Shaping a nanobody against a RelE/ParE family toxin

The target is a RelE/ParE family toxin from a type II toxin-antitoxin system of Dysgonomonas. The site spans helices, strands and loops, mixing aromatic and aliphatic side chains with polar and charged ones.

Target sequence: MKVVYHRNVAEYLNELVDILYDKEYFGFKEFAYDYVDWIFEQIELSIHRKVKKQAPRHFEKYSQGLSYVVYKRNSNTSWYVFFLKQEDTYLIFYIGNNHNCAQYF

Starting nanobody: DVQLVESGGGSVQAGGSLRLSCAASGKTFSIILMGWFRQAPGKEREGVAAGDRDLGGTYYADSVKGRFTVSLDNAENTVYLQMNSLKPEDTALYYCAALSGFGGPGGVPDAPLYWGQGTQVTVSS

Structure prediction before any mutation:
């Protein structure tokens, strides 16, 4: 099994680390790494065994035919990972959380 | 879009304790991290402690580790700072802060930081 991140997703996650690491956003570098590493770890360990659903029409702007899976972090937060599967490869097109995705479900 | 209201500041002798509270209102669904900064006269503002709403982790400046504990009540959108073994160098204006949400791929992440008005903590020797 192979996981490949669309360039826009990879860029987003790198920018997120930089912003979270910035001194003006508390300056706790451990937080920035922990947050992003958790996202990568969940996808890479378990996307192949998650219950997959068809993505809502809103997300077709990133690619046609997307599936998504949900990773719960706590009672208030879920992460949505949108992908295409081709053989044993998962191509990740979009990653969002319930705070910015829930309105489209 | 997020409003933060702090309470719990005051004066205390060295070795004492205080508990700060900060309640968030407004678009609180977007908050991913809540925590505390402080600024003493003539010094730069510094991050003190923060709690990750999504991941549950807690983070501390080295100068407060073992003495301060941050905790979150997600149901009440409230962050607390328990300050024990207070020292005169902890004297500062303490600000609650909340880090809001992420944007999606294809743009600069939108992660605005919201601020409370500050609450004074004074530790006398």
């Amino acid at each position: 099994m192979k996981v490949v991140y669309h360039r826009n997703v990879a860029e987003y996650l790198n920018e997120l680390v930089d912003i979270l690491y910035d001194k003006e956003y508390f300056g706790f570098k451990e937080f920035a790494y922990d947050y992003v590493d958790w996202i990568f770890e969940q996808i890479e360990l378990s996307i192949h065994r998650k219950v997959k659903k068809q993505a809502p029409r809103h997300f077709e702007k990133y690619s046609q035919g997307l599936s998504y899976v949900v990773y719960k972090r706590n009672s208030n937060t879920s992460w949505y990972v949108f992908f295409l599967k081709q053989e044993d490869t998962y191509l990740i097109f979009y990653i969002g959380n319930n705070h910015n995705c829930a309105q489209y479900f | 879009d997020v409003q933060l209201v702090e309470s719990g500041g005051g004066s205390v002798q060295a070795g004492g304790s205080l508990r700060l509270s900060c309640a968030a209102s407004g678009k609180t669904f977007s908050i991913i991290l809540m925590g505390w900064f402080r600024q003493a006269p003539g010094k730069e503002r510094e991050g003190v402690a923060a709690g990750d709403r999504d991941l549950g982790g807690t983070y501390y400046a080295d100068s407060v580790k073992g003495r301060f504990t941050v905790s979150l009540d997600n149901a009440e959108n409230t962050v607390y700072l328990q300050m024990n073994s207070l020292k005169p160098e902890d004297t500062a204006l303490y600000y609650c802060a909340a880090l809001s949400g992420f944007g999606g791929p294809g743009g600069v992440p939108d992660a605005p930081l919201y601020w409370g008005q500050g609450t004074q903590v004074t530790v006398s020797s």

Numbering is sequential along each chain, not by an antibody scheme, and edits always belong to the binder. Every structure and outcome here is computed rather than measured.

The starting design, our first running best, has no reliably predicted pose. As for Leu55Ile + Phe102Val, the binder ends up with about the same predicted binding. These CDR2 and CDR3 positions stay hydrophobic, the pose stays uncertain, and neither edit is kept.

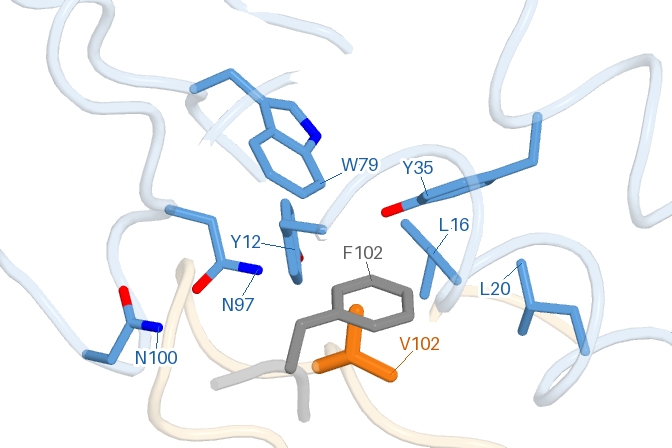
Phe102Val near target Tyr12, Leu16 and Tyr35, with the old side chain gray, the new one orange and target residues blue. Only one of the repeated predictions is pictured each time, with dashes for its possible hydrogen bonds; only those that persist from model to model count as bonds in the text.

The Phe29Trp + Leu55Phe + Gly103Ile + Pro105Leu variant is dropped, with weaker predicted binding. It adds bulk to all three CDRs but yields no dependable contacts to explain the decline.

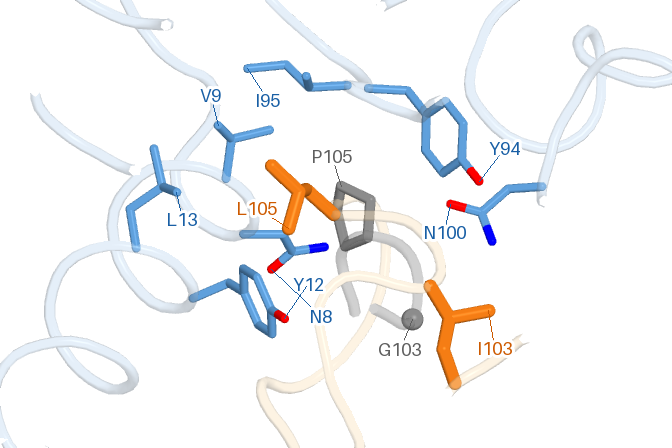
Pro105Leu + Gly103Ile near target Tyr12, Tyr94 and Asn100.

In the predictions, Gly103Arg + Pro109Ser appears to compromise binding. CDR3 gains a charge and loses a proline without settling on the target, so the start stands.

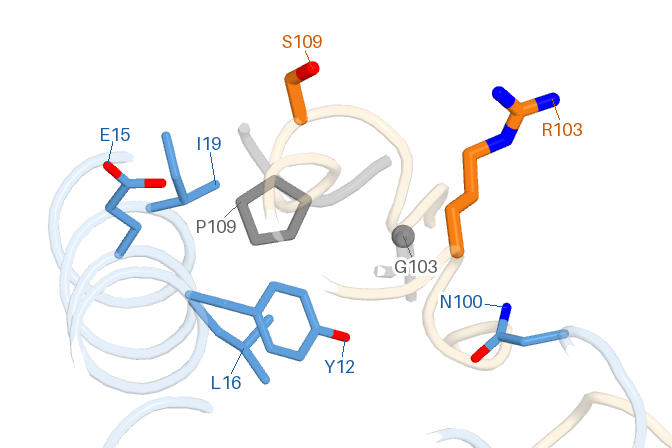
Gly103Arg + Pro109Ser near target Glu15, Ile19 and Asn100.

The Ser30Asn + Leu55Val + Gly56Asn + Val108Arg variant gains predicted affinity and becomes the running best. A credible pose emerges. In CDR3, Arg108 forms a salt bridge with target Glu15 and rests against target Ile19, while CDR1's Asn30 hydrogen-bonds to target Asn76. In CDR2, Val55 grazes target Arg73 and Asn56 has no steady partner. The charge pair may anchor the binder, though no edit is isolated.

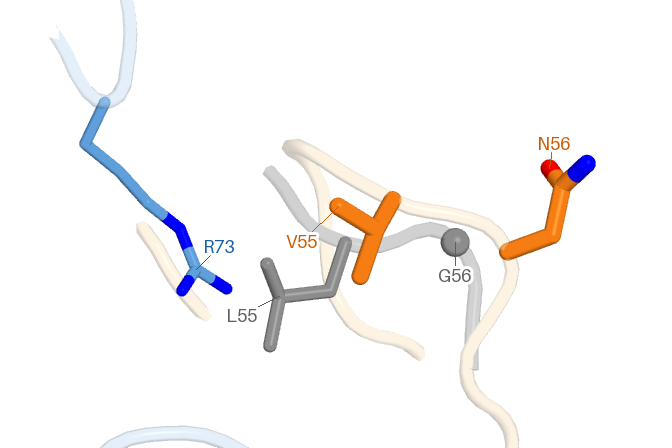
Leu55Val + Gly56Asn near target Arg73.

With Gly104Thr + Pro109Ile included, the binder is expected to underperform the running best. In CDR3, Thr104 gains contact with target Tyr94 and Asn100, and position 109 trades target Tyr25 for Tyr12, Glu15 and Ile19. Losses elsewhere may outweigh this, including binder Tyr59's packing against target Asp34 and binder Gly106's backbone hydrogen bond to target Asn100.

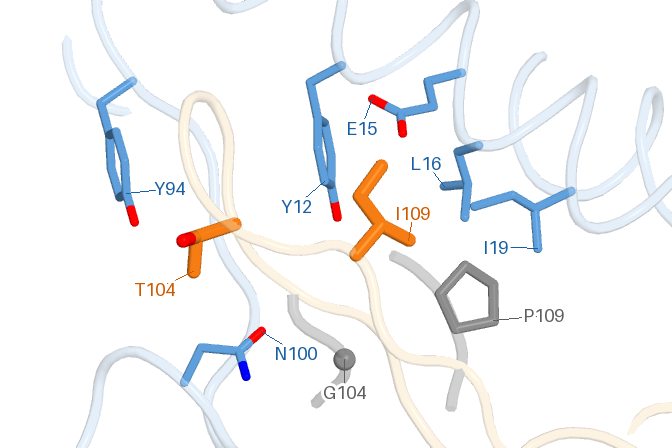
Pro109Ile + Gly104Thr near target Tyr12, Ile19 and Tyr94.

Gly35Asp + Tyr59His + Pro109Ser + Ala111Asn likely makes a far looser binder, in prediction, and the pose is lost. CDR2's Tyr59 had lain against target Phe28, Glu30 and Phe31 and hydrogen-bonded to target Asp34, a reach that histidine may lack. Binder Asp35 could also bury a charge beside target Phe26, and the other edits replace residues that met target Tyr25.

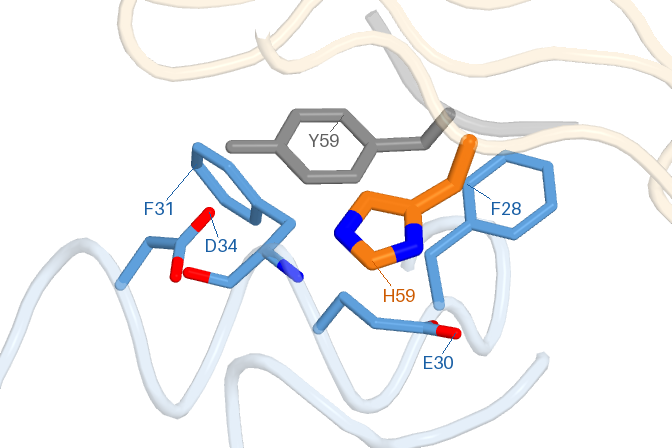
Tyr59His near target Phe28, Glu30, Phe31 and Asp34.

As for Ile32Thr + Arg108Met, predicted binding ends up far worse, with no dependable pose. Methionine cannot form the salt bridge to target Glu15, a plausible cause, although CDR1 also becomes more polar beside target Phe31.

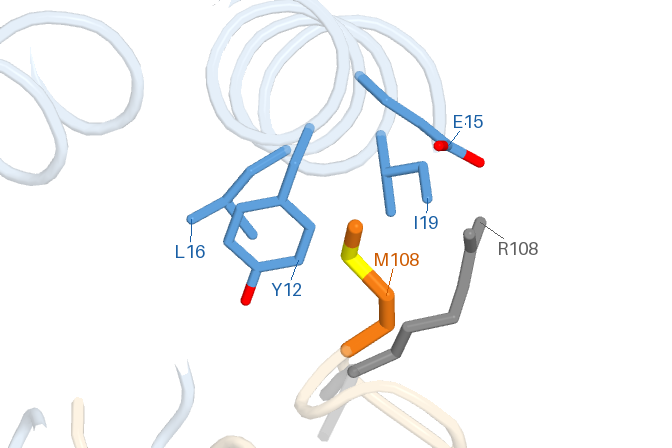
Arg108Met near target Glu15 and Ile19.

The Phe29Ser + Asp52Ser + Gly101Leu + Pro109Ile variant is kept as the running best, with better predicted binding. The pose shifts. Leu101 reaches target Leu16 and Tyr35, where glycine had no steady contact, and position 109 leaves target Tyr25 for Tyr12, Glu15, Leu16 and Ile19. Aliphatic side chains plausibly suit this largely hydrophobic surface. Position 52 exchanges a salt bridge with target Arg73 for packing against target Phe31, and position 29 leaves target Asn76 for a backbone hydrogen bond to target His99. Pro109Ile appeared earlier in a losing design, so its companions seem to matter.

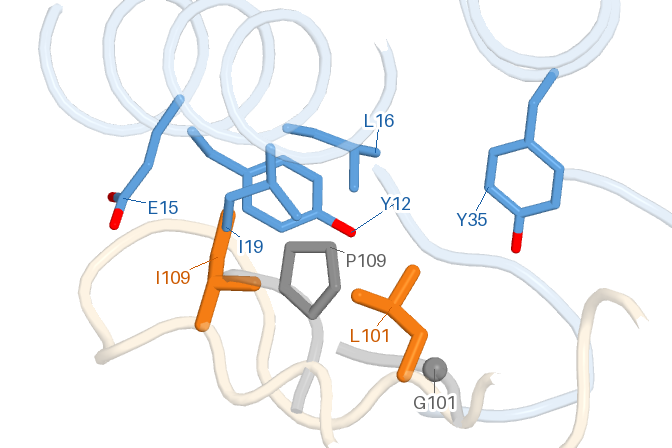
Pro109Ile + Gly101Leu near target Tyr12, Leu16, Ile19 and Tyr35.

By the modelling, Leu33Gly + Asp54Gly + Gly104Asn + Pro105Leu appears to compromise binding severely. The glycines remove Leu33's packing against target Phe26 and Phe31, and Asp54's hydrogen bonds to target Asn74, Thr77 and His99. A new bond from Asn104 to target Tyr94 apparently cannot compensate.

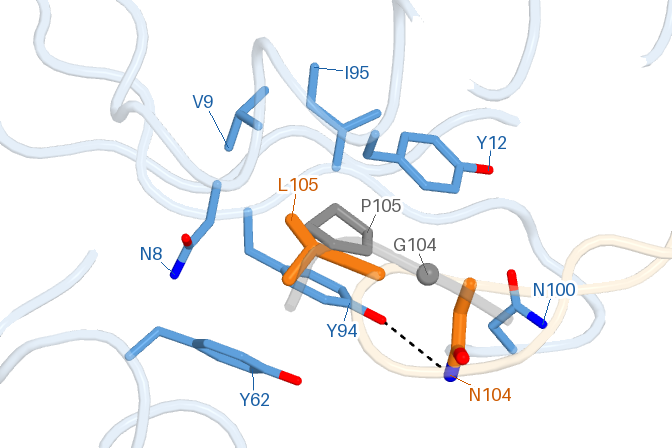
Pro105Leu + Gly104Asn near target Tyr12, Tyr94 and Asn100.

The Asn30Ser + Ser52Asp + Asn56Gly + Gly57Ser variant loses predicted affinity. Binder Asp52 and Asp54 both gain salt bridges to target Arg73, but Asp54 gives up packing against target Tyr35 and its bond to target His99, while position 56 releases target Asn74. The charge pairs may draw CDR2 out of a better arrangement.

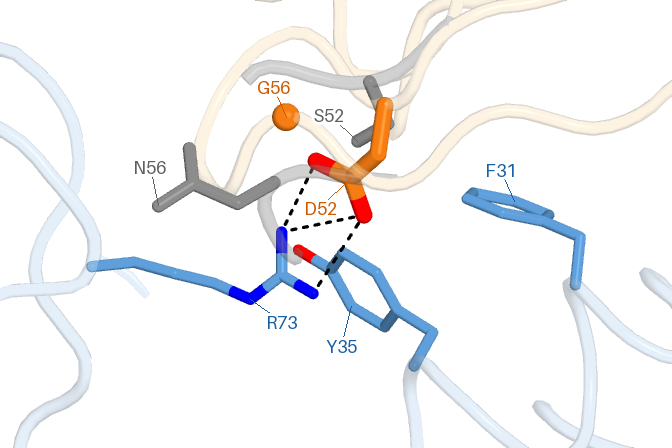
Ser52Asp + Asn56Gly near target Phe31, Tyr35 and Arg73.

With Leu33Lys + Tyr59Arg + Pro105Met + Leu113Phe included, the binder is expected to fall far below the running best. It can no longer be placed reliably. Leu33 and Tyr59 had together covered target Phe26, Phe28 and Phe31, where burying charges is probably costly.

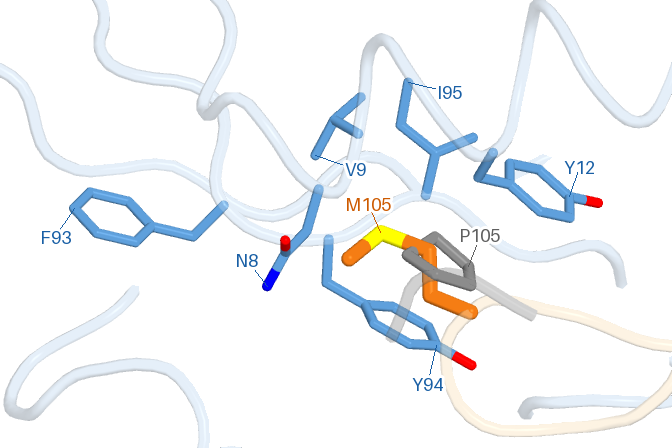
Pro105Met near target Val9, Tyr12 and Tyr94.

Ile32Leu + Ile109Arg likely makes the modelled binder much looser. Leu32 retains contact with target Phe31 and Tyr35. Arg109 gains a salt bridge to target Glu15 but loses target Leu16, and binder Gly103's backbone bond to target Asn100 disappears. Hydrophobic fit may matter more than charge pairing at 109.

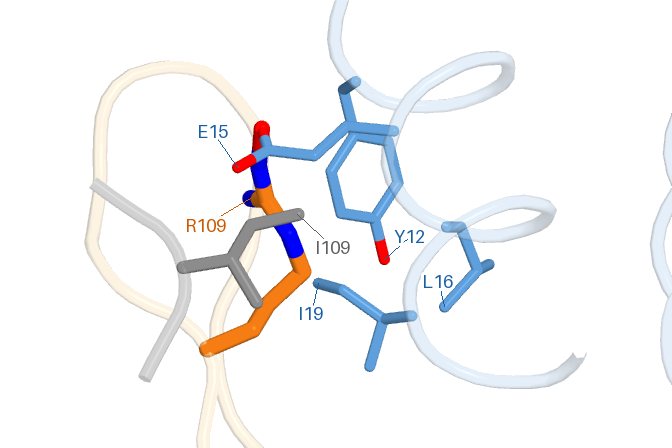
Ile109Arg near target Tyr12, Glu15, Leu16 and Ile19.

As for Gly104Thr + Asp110Val, the binder ends up with better predicted binding, and both edits are carried forward. Thr104 only brushes target Tyr104, as glycine brushed target Tyr12 and Tyr94, and position 110 has no steady partner before or after. The benefit may therefore be indirect: binder Asn30 gains a hydrogen bond to target His99, binder Ile32 packs against that histidine, and binder Asp54 bonds to target Tyr35, though some other contacts lapse.

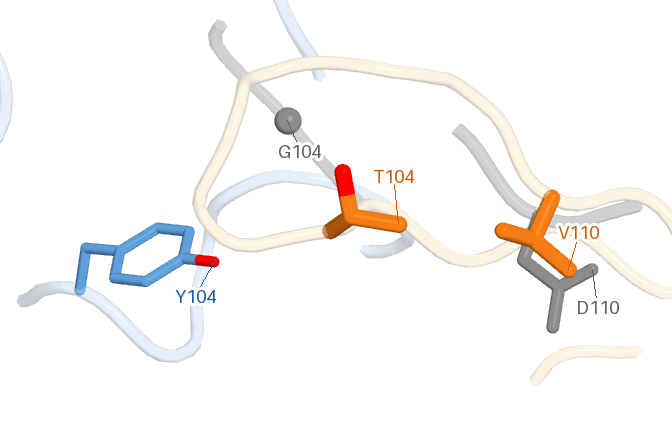
Gly104Thr + Asp110Val near target Tyr104.

The Thr104Ser + Gly106Asp + Arg108Asn + Ala111Gly variant is dropped, with far weaker predicted binding. The pose moves, Asn108 lies against target Tyr12 instead of pairing with target Glu15, and position 111 loses target Ile19. Both changes plausibly loosen CDR3's hold on this helix.

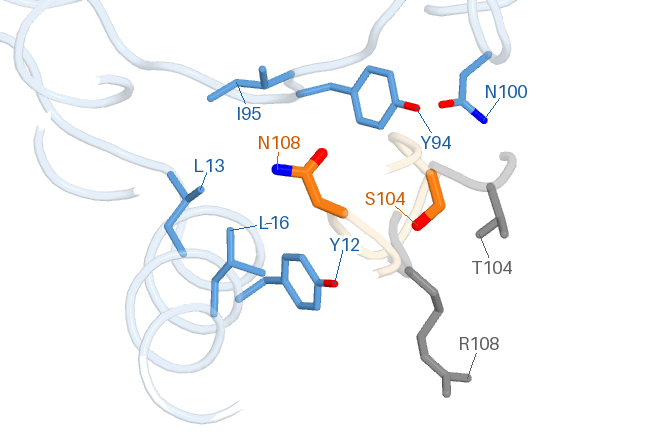
Arg108Asn + Thr104Ser near target Tyr12, Tyr94 and Asn100.

In the predictions, Ser52Asp + Val55Leu + Asn56Gly + Pro105Ala appears to weaken binding greatly. Val55 had nestled among target Phe31, Asp34, Tyr35 and Arg73, whereas leucine, perhaps too long, meets target Trp38 and Arg73. Position 105 loses its backbone hydrogen bond to target Lys61, and binder Asp54 again pairs with target Arg73.

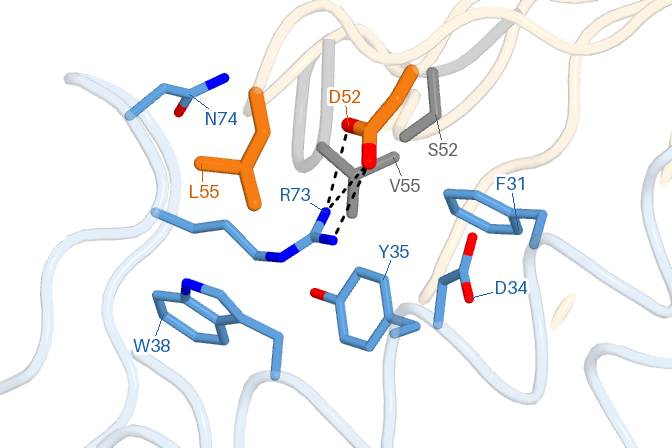
Val55Leu + Ser52Asp near target Phe31, Trp38 and Arg73.

The Tyr59Gln + Leu99Arg + Gly107Phe + Ile109Val variant loses much predicted affinity, along with any trustworthy pose. It removes the ring that met target Phe28 and Phe31, introduces charge beside target Tyr25, adds bulk near target Tyr62 and shortens the side chain facing target Leu16. Any of these could contribute.

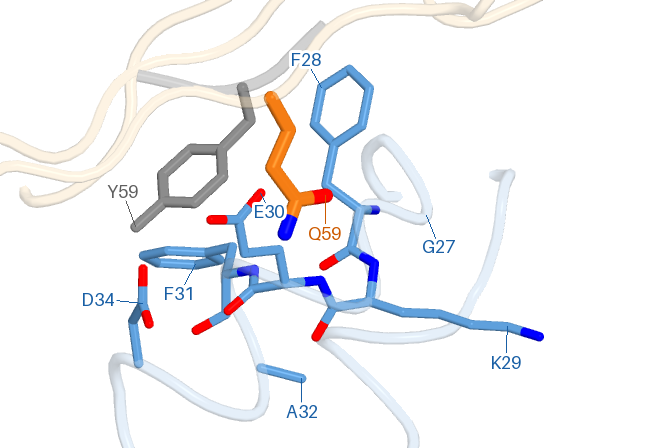
Tyr59Gln near target Phe28, Glu30, Phe31 and Asp34.

With Asn30Ser + Leu113Ile included, the binder is expected to trail the running best by a wide margin. The shorter Ser30 loses the hydrogen bond to target His99, and CDR3's Ile113 merely skims target Tyr25, against which leucine had packed. Even conservative edits can apparently spoil reach and shape.

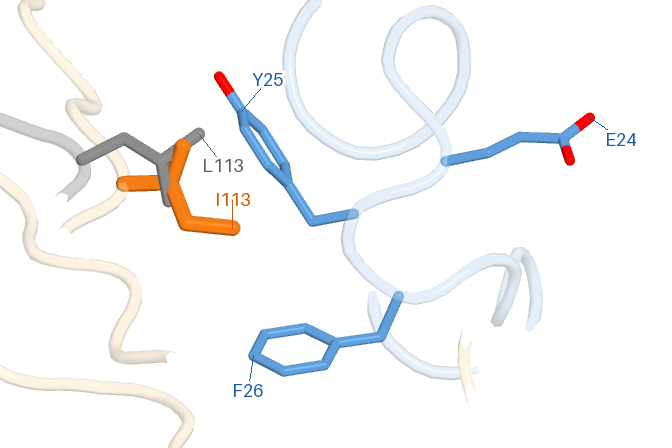
Leu113Ile near target Glu24, Tyr25 and Phe26.

Asn30Ser + Ser52Asp + Asn56Gly + Pro105Ala likely makes a far looser binder, as modelled. The hydrogen bonds from position 30 to target His99 and from position 105 to target Lys61 both vanish. Salt bridges from binder Asp52 and Asp54 to target Arg73 once more accompany a decline.

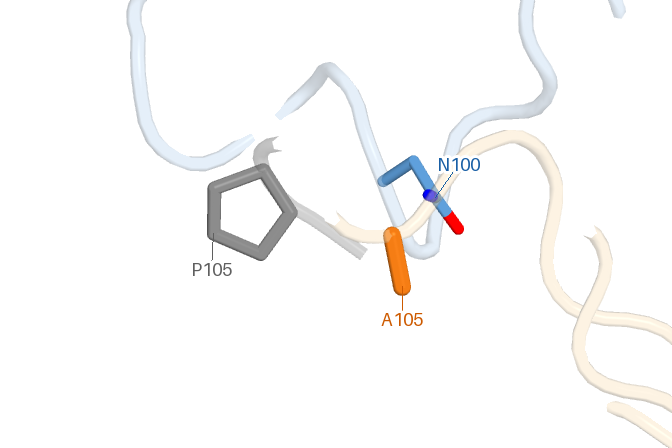
Pro105Ala near target Asn100.

The best design overall carries Phe29Ser + Ser30Asn + Asp52Ser + Leu55Val + Gly56Asn + Gly101Leu + Gly104Thr + Val108Arg + Pro109Ile + Asp110Val. It has a confidently modelled interface and is predicted to bind far better than the start.

Final sequence: DVQLVESGGGSVQAGGSLRLSCAASGKTSNIILMGWFRQAPGKEREGVAAGSRDVNGTYYADSVKGRFTVSLDNAENTVYLQMNSLKPEDTALYYCAALSLFGTPGGRIVAPLYWGQGTQVTVSS

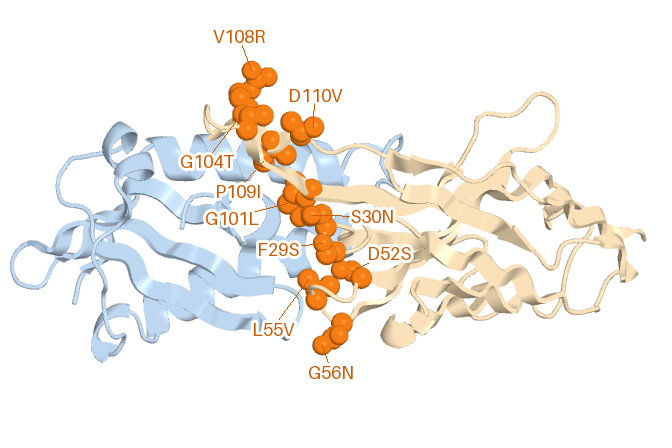
The final complex, with the target pale blue, the binder pale orange and side chains that differ from the start as orange spheres.

The predictions favor hydrophobic cover for two target surfaces. Binder Ile32, Leu33, Val55, Tyr59, Leu99, Leu113 and framework Phe37 cover the aromatic patch of target Tyr25, Phe26, Phe28, Phe31 and Tyr35. The aliphatic Leu101, Ile109 and Ala111 meet the helix bearing target Tyr12, Leu16 and Ile19. Around these, the favored polar pairs are binder Arg108 with target Glu15, binder Tyr59 with target Asp34, binder Asn30 with target His99, and binder Asp54 with target Tyr35, Thr77 and His99.

Because the edits come in groups, each preference is an inference. Within that limit, the predictions favor keeping binder Asn30, Tyr59, Pro105 and Arg108, and avoiding charge at binder positions 33, 99 and 109. They also disfavor Asp52 combined with Gly56, which adds salt bridges to target Arg73 but loses ground each time.